The target is a DUF4065 domain-containing protein from Bacillota.

Target sequence: MSKQYTAMDIANYFIHYNNYRRMENGDDLISNNKMQRLLYYAQGAMLALKNKKLFDDDICAFHYGPAVESVYNEFSKYDAGINKRINNDDLVIDDKTASLLEKVYETFGQFSAGKLTEMSQKEKPFIQTAKCQVIDCKKIKKYFKKHYIEREKE

Starting binder sequence: MSKKKKKKKKKILEELYEIASKLLKALVKMKKVLEKNDDNDDDDKDDLDDIDEAAEKVAIFIFKVLAKMAMLDDDDDDDDDDDDDDDDDD

Predicted complex (target, then binder):
């Protein structure tokens, strides 16, 4: 049905998967800042692997790292971590996309929010974007293809 | 690639994903141990930097494995929108 998701749809899926991982593996709750980094890496993965956006919401180059402002503001009410209850209406991600999101979580979610912020802030898409401005998805796609997909030839 | 070779390659890639994910987990776990042992000094800072660098490289490797798995599943056309115009310096 939906091939274009909102960033909140993706965030809700990460919370859903985190709830599962907390019960199975003892994972910590996702903080607001970590959620923003996960959204950034998920968008980059979709752009690089499937040549399309995962979500249409803009990612902006805020001082605390790349973030989707509407999602950041929604979760600002959670101090220690996002313990939002996820309803069936919130779970709209198809199985193929969900598999990608789970792998993004399993890979980048192992780093702390601070480490992910450090990593994302030193990458070209963030560096080349003026503070508080939209990070161009073409720059994200190009960087992820080069840095994460293409084999380096010396 | 034949269906049989494609299936074998995918299975090997899945194994690489699992092994690399476990390696990343071990590196992150070691970092936490070293961070807790402040009493142990100057050499721990060098070890922490090495572990951070290794963890980042392993994450990159995992993503490359995921990319290869995705290419086997979908045969997506590469839309070569590479931003050939990405060189406009001031």
């Amino acid at each position: 049905m939906s091939k274009q998701y909102t960033a909140m749809d993706i965030a809700n899926y990460f919370i859903h998967y985190n709830n599962y991982r907390r019960m199975e593996n003892g994972d910590d709750l996702i903080s607001n800042n970590k959620m923003q980094r996960l959204l950034y890496y998920a968008q980059g993965a979709m752009l690089a692997l499937k040549n399309k956006k995962l979500f249409d919401d803009d990612i902006c180059a805020f001082h605390y790292g790349p973030a989707v402002e509407s999602v950041y503001n929604e979760f600002s009410k959670y101090d220690a971590g996002i313990n939002k209850r996820i309803n069936n209406d919130d779970l709209v991600i198809d199985d193929k996309t969900a598999s990608l999101l789970e792998k993004v979580y399993e890979t980048f979610g192992q780093f702390s929010a601070g480490k992910l912020t450090e990593m994302s802030q030193k990458e070209k898409p963030f560096i080349q974007t003026a503070k508080c401005q939209v990070i161009d998805c073409k720059k994200i796609k190009k960087y992820f293809k080069k840095h994460y997909i293409e084999r380096e030839k010396e | 690639m034949s269906k049989k070779k494609k299936k074998k390659k995918k299975k090997i890639l899945e194994e690489l994903y699992e092994i690399a994910s476990k390696l990343l987990k071990a590196l992150v776990k070691m970092k936490k141990v070293l961070e807790k042992n402040d009493d142990n000094d100057d050499d721990d800072k060098d070890d922490l930097d090495d572990i951070d660098e290794a963890a980042e490289k392993v994450a990159i490797f995992i993503f490359k494995v995921l990319a290869k798995m995705a290419m086997l599943d979908d045969d997506d056309d590469d839309d070569d929108d590479d931003d050939d115009d990405d060189d406009d310096d001031d």

Nothing here comes from a binding experiment; every structure and every effect was predicted.

The first design carried D76S, and computed binding stayed about the same. The binder's Asp76 lay in a loop with no lasting contact with the target, and serine made none either. Removing a negative charge there apparently mattered little, and the starting binder remained the best design so far.

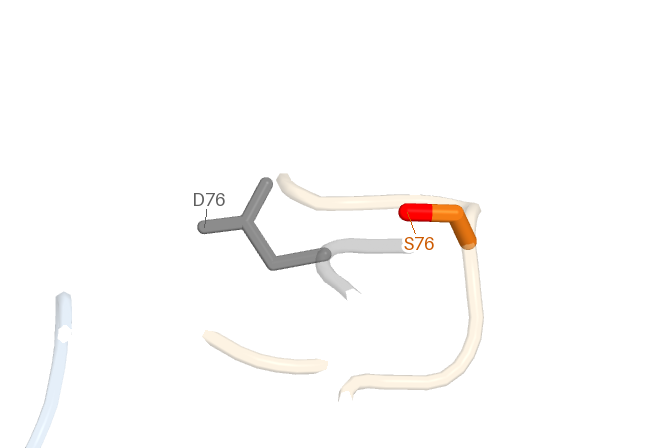
The D76S site, with the old binder laid onto the new pose, the old side chain in gray and the new one in orange; target residues, blue in close-ups, are too distant to appear. The close-ups each come from a single predicted structure, whose polar contacts are dashed; the text goes by what most predictions agree on, which may be fewer bonds.

With V28D, I60Y and K68F together, predicted binding was much weaker. In the binder's first helix, Val28 had rested against the target's Gln110, which aspartate only grazed. In the second helix, Ile60 had lain against the target's His147 and Tyr148, while tyrosine kept only Tyr148. Phe68 removed a positive charge near the target's Arg151 but found no partner of its own. The binder also shifted on the target. Lost packing may have outweighed any relief of repulsion, though no one edit could be blamed, and all three were dropped.

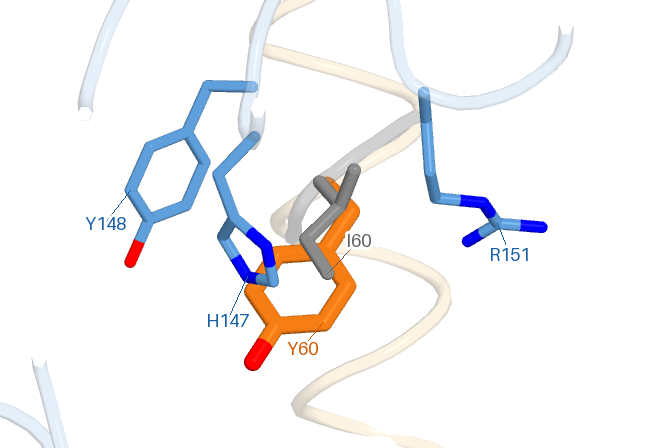
I60Y, shown with the target's His147, Tyr148 and Arg151.

The combination of L66R, A67S and D81V was predicted to destabilize the complex severely. Leu66 and Ala67, in the binder's second helix, had touched the target's Lys103 and Ile149 respectively, whereas Asp81 in the third helix had been away from the interface. The new binder could not be placed reliably, so its contacts were unknown. Arginine may have been repelled by Lys103, and serine may have suited the nonpolar Ile149 less well than alanine. None of these edits was kept.

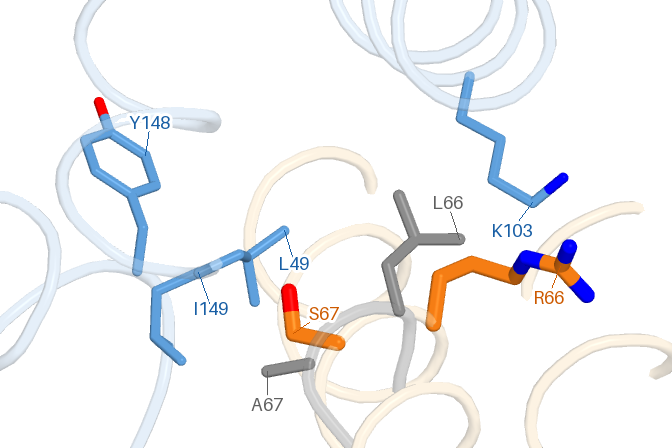
A67S and L66R, shown with the target's Leu49, Lys103, Tyr148 and Ile149.

L66M, made alone, was predicted to strengthen binding. Like the leucine before it, the binder's Met66 lay against the target's Lys103, so the contacts offered no clear explanation. Methionine is uncharged, unbranched and flexible, and it may have fitted more easily along the hydrocarbon part of the lysine. This became the best design so far.

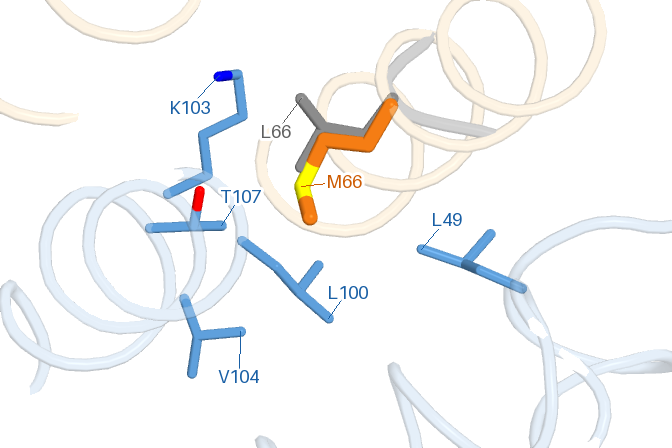
L66M, shown with the target's Leu49, Leu100, Lys103, Val104 and Thr107.

Computed binding went up when Y17F, S21R and I60K were added. In the binder's first helix, Tyr17 had touched the target's Lys103 and hydrogen-bonded to Glu106; phenylalanine gave up that bond but lay against both residues. The binder's Arg21 kept the backbone hydrogen bond that serine had made with the target's Gln110 and also reached Glu106. That acidic neighbor plausibly suited it, although it came close to the like charge of the target's own Arg21.

In the binder's second helix, Lys60 retained isoleucine's contacts with the target's His147 and Tyr148, probably through its long hydrocarbon stem. Elsewhere, the binder's Phe63 gained contact with the target's Ala48, and the binder's Met69 with the target's Lys103. The credit could not be divided among the three edits, and all joined L66M in the best design so far.

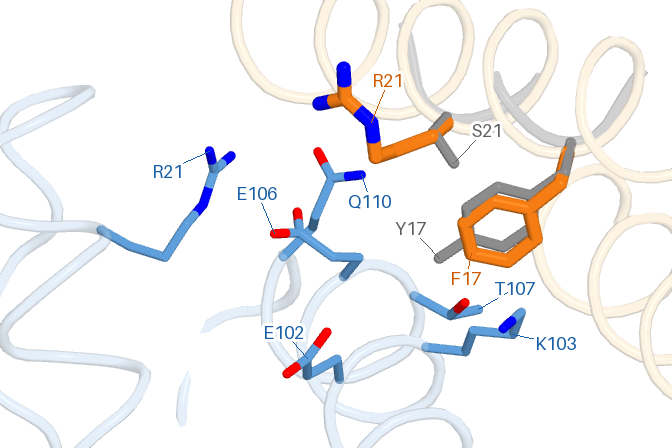
Y17F and S21R, shown with the target's Arg21, Glu102, Lys103, Glu106, Thr107 and Gln110.

K64Q left predicted binding essentially unchanged. Lys64, in the binder's second helix, had touched the target's Ile149 while sitting near the positive Arg151. Glutamine kept the contact and removed the like-charge pairing, and the binder's Lys60 traded its packing against the target's His147 for a hydrogen bond to that residue's backbone. The repulsion had presumably cost little, and the edit was not carried forward.

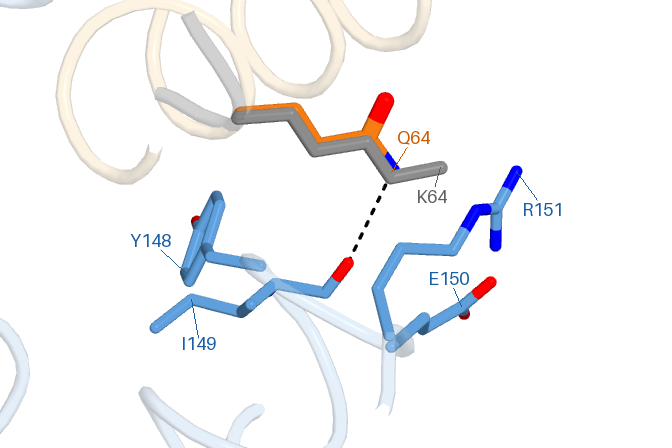
K64Q, shown with the target's Tyr148, Ile149, Glu150 and Arg151.

A design with D52T, A55L and A59V, all in the second helix, was a poorer predicted binder. The binder's Asp52 had formed a salt bridge with the target's Lys115, and threonine lost contact altogether. Ala55 and Ala59 had both faced the target's Phe111. Leu55 still did, and Val59 extended to Phe108 and Tyr148 as well.

However, the binder's Val28 came away from the target's Gln110, and its Glu56 no longer lay against Lys115 and Met119. The binder's Lys31 also ended up near the like-charged Lys115. The missing salt bridge, crowding by larger side chains, or both could have been responsible, and the edits were discarded.

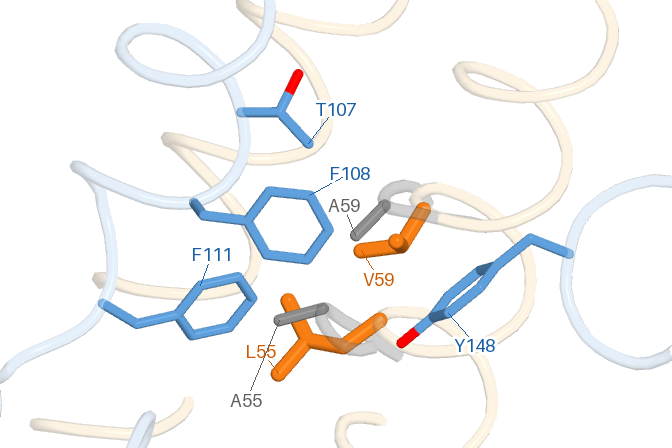
A59V and A55L, shown with the target's Thr107, Phe108, Phe111 and Tyr148.

Reversing a loop charge with D74R made no appreciable difference to computed binding. In the best design so far, the binder's Asp74 had no persistent partner, and arginine merely brushed the target's Leu49 and Asn51. The binder's Lys64 picked up a contact with the target's Tyr148. Such peripheral contacts seemed to add little, and Asp74 stayed.

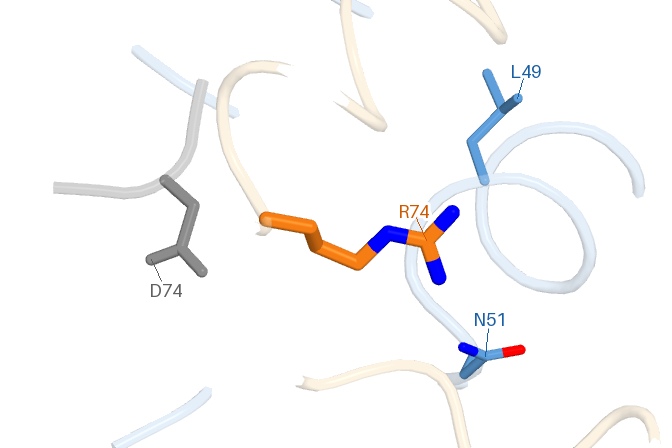
D74R, shown with the target's Leu49 and Asn51.

V28L was predicted neither to strengthen nor to weaken binding noticeably. Valine in the binder's first helix had touched the target's Gln110, and the longer leucine reached Phe111 too. The binder's Lys64 again met the target's Tyr148. The site evidently had room for a larger nonpolar side chain without rewarding it, so valine was retained.

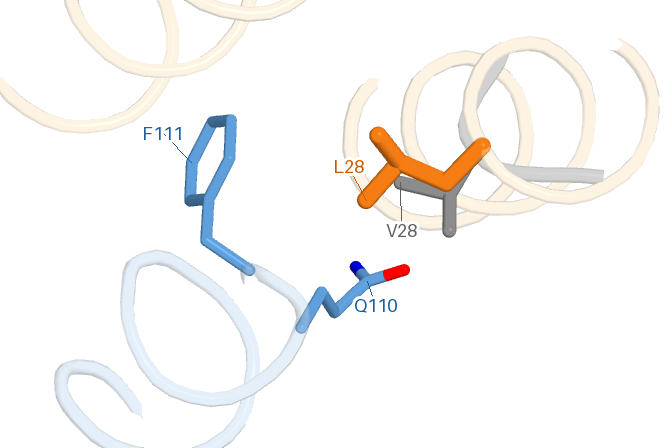
V28L, shown with the target's Gln110 and Phe111.

Computed binding fell sharply with E56D, F63G and D84P. The binder's Phe63 had filled a hydrophobic pocket formed by the target's Ala45, Ala48, Leu49, Phe108, Phe144, Tyr148 and Ile149. Glycine, which has no side chain and tends to loosen helices, made only faint contact with Tyr148 and Ile149. Asp56 preserved the salt bridge to the target's Lys115 but lost the longer glutamate's packing against Lys115 and Met119. Position 84 stayed off the interface.

The binder's Asp52 also lost packing against the target's Lys115, its Glu18 approached the like-charged Glu106, and its Lys64 gained a backbone hydrogen bond with Tyr148. The emptied pocket was the likeliest cause of the drop, though this was not isolated. The design was set aside.

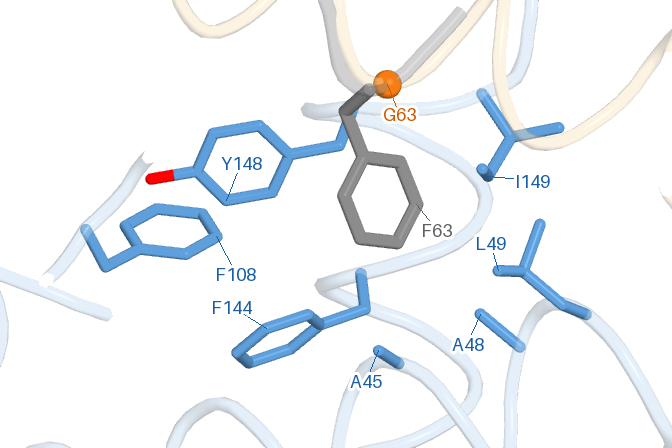
F63G, shown with the target's Ala45, Ala48, Leu49, Phe108, Phe144, Tyr148 and Ile149.

The single edit A55I was predicted to weaken binding greatly. Isoleucine touched the target's Phe111, as alanine had, but the binder's Asp52 lost both its salt bridge and its packing with the target's Lys115, and Glu56 stopped lying against that lysine. A new contact between the binder's Ala70 and the target's Leu49 did not compensate. The added bulk probably pushed this part of the second helix away from the target, which would also fit the contacts lost in the design containing Leu55. Alanine was kept.

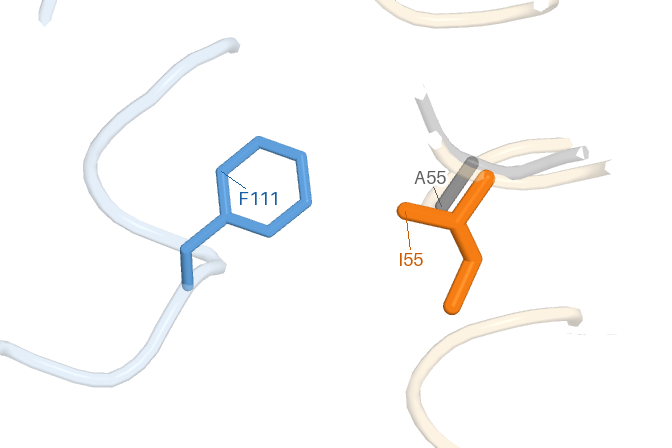
A55I, shown with the target's Phe111.

At the binder's C-terminus, D90A left the predicted stability of the complex about where it was. Neither aspartate nor alanine engaged the target from the end of this acidic tail, and the edit was not adopted.

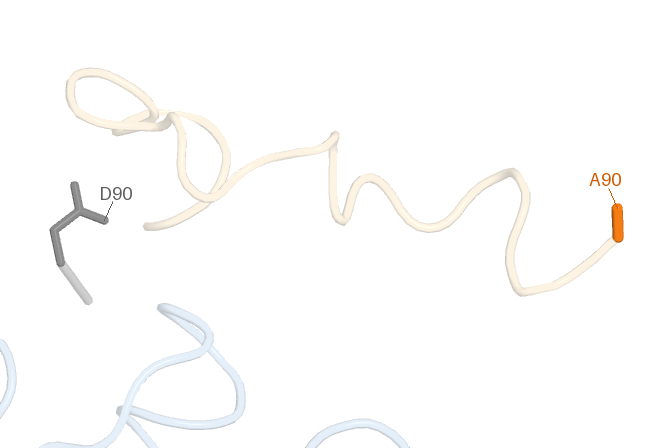
The D90A site, with the old binder laid onto the new pose and no target residue near enough to draw.

F63Y, M66E and D73Q together gave a far poorer predicted binder. Beforehand, the binder's Phe63 had occupied the hydrophobic pocket, Met66 had touched the target's Leu49 and Lys103, and Asp73 in the loop had formed a salt bridge with the target's Lys50. No dependable arrangement of the new complex emerged. Tyrosine may have forced a hydroxyl into the pocket, glutamate may have put a charge beside Leu49, and neutral glutamine could not form a salt bridge. Their separate effects were unknown, and none was retained.

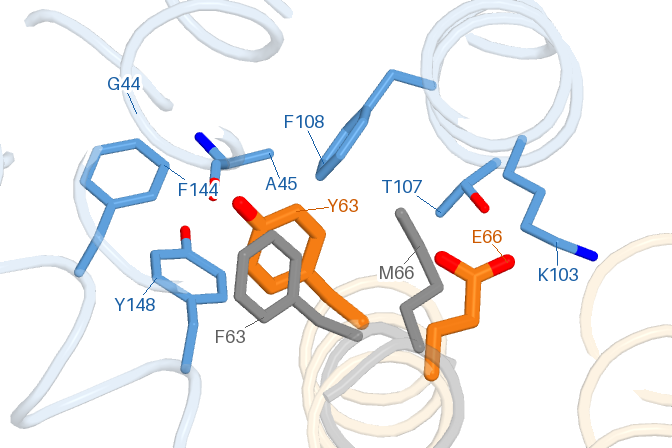
F63Y and M66E, shown with the target's Gly44, Ala45, Lys103, Thr107, Phe108, Phe144 and Tyr148.

Predicted binding was weaker with R21N, E56K and F63I. The binder's Asn21 kept arginine's contacts with the target's Glu106 and Gln110, added a hydrogen bond to Gln110 and avoided the repulsion from the target's Arg21. Lys56 still touched the target's Met119, but the salt bridge to Lys115 was gone. Ile63 reached only the target's Phe108 and Tyr148, leaving much of the pocket unfilled.

The binder's Lys31 also drew near the target's Lys115, and its Lys60 hydrogen-bonded to the backbone of His147. The losses at positions 56 and 63 probably outweighed any gains, and the best design so far stood.

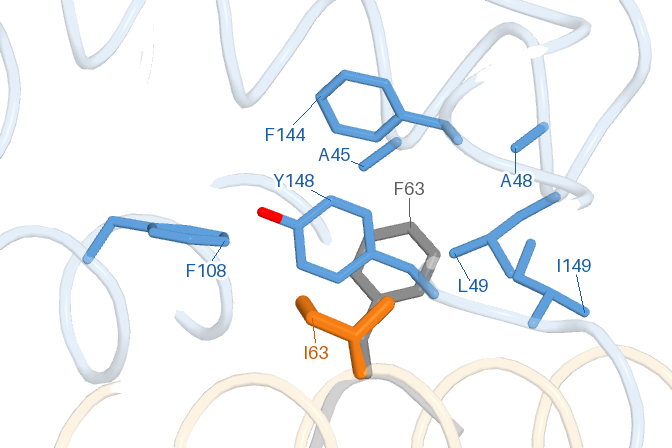
F63I, shown with the target's Ala45, Ala48, Leu49, Phe108, Phe144, Tyr148 and Ile149.

L24Q, D73A and D88E were predicted to destabilize the complex substantially. Leu24, in the binder's first helix, had nestled against the target's Thr107, Gln110 and Phe111. Glutamine still touched Phe111 but met the other two through hydrogen bonds, to the Thr107 backbone and to Gln110. Ala73 lost the salt bridge with the target's Lys50, while position 88 remained out of contact. The binder's Phe63 also lost the target's Ala48, and its Met66 lost Leu49. Hydrogen bonds that compete with water may have been a poor trade for nonpolar packing, but the lost salt bridge could also have mattered. These edits were left out.

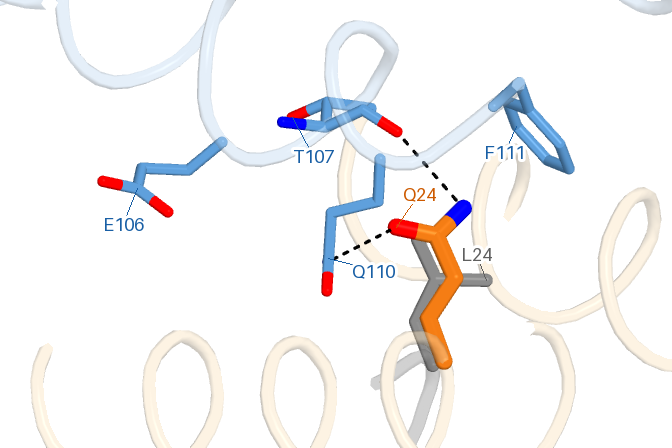
L24Q, shown with the target's Glu106, Thr107, Gln110 and Phe111.

The best design overall carried Y17F, S21R, I60K and L66M. Its predicted binding was far stronger than that of the starting binder, and its interface was modelled with confidence.

Final binder sequence: MSKKKKKKKKKILEELFEIARKLLKALVKMKKVLEKNDDNDDDDKDDLDDIDEAAEKVAKFIFKVMAKMAMLDDDDDDDDDDDDDDDDDD

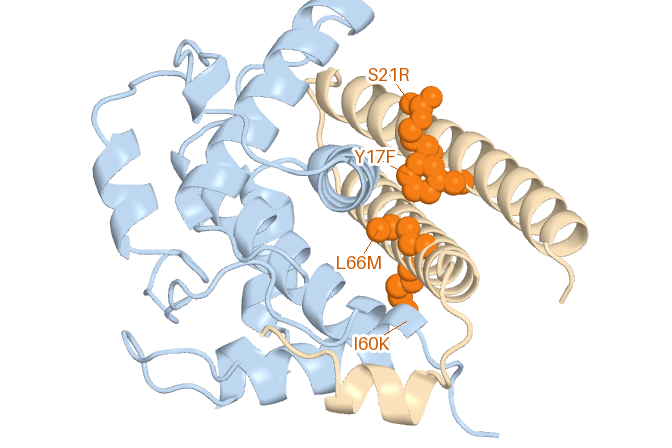
The whole final complex, with the target in pale blue, the binder in pale orange and the side chains that differ from the start as orange spheres.

Against this target, the predictions favored a nonpolar core on the binder's first two helices: Phe63 in the pocket lined by the target's Leu49, Phe108 and Tyr148, Leu24 beside Thr107 and Phe111, and Met66 against Leu49 and Lys103. They favored a small side chain at binder position 55, and the best design also kept alanine at 59 and 67. Around that core, the preferred binder had acidic Asp52 and Glu56 facing the target's Lys115, and Asp73 facing Lys50. Phe17, Arg21 and Lys60 were favored as a group, the first two near the target's Glu106 and the last along His147 and Tyr148.

The clearest thing to avoid was bulk at binder position 55. Designs that replaced Phe63, put polar or charged residues at 24 or 66, or gave up the salt bridges also had weaker predicted binding, though always with other edits present. Single edits at binder positions 28, 64, 74, 76 and 90 brought no appreciable predicted gain.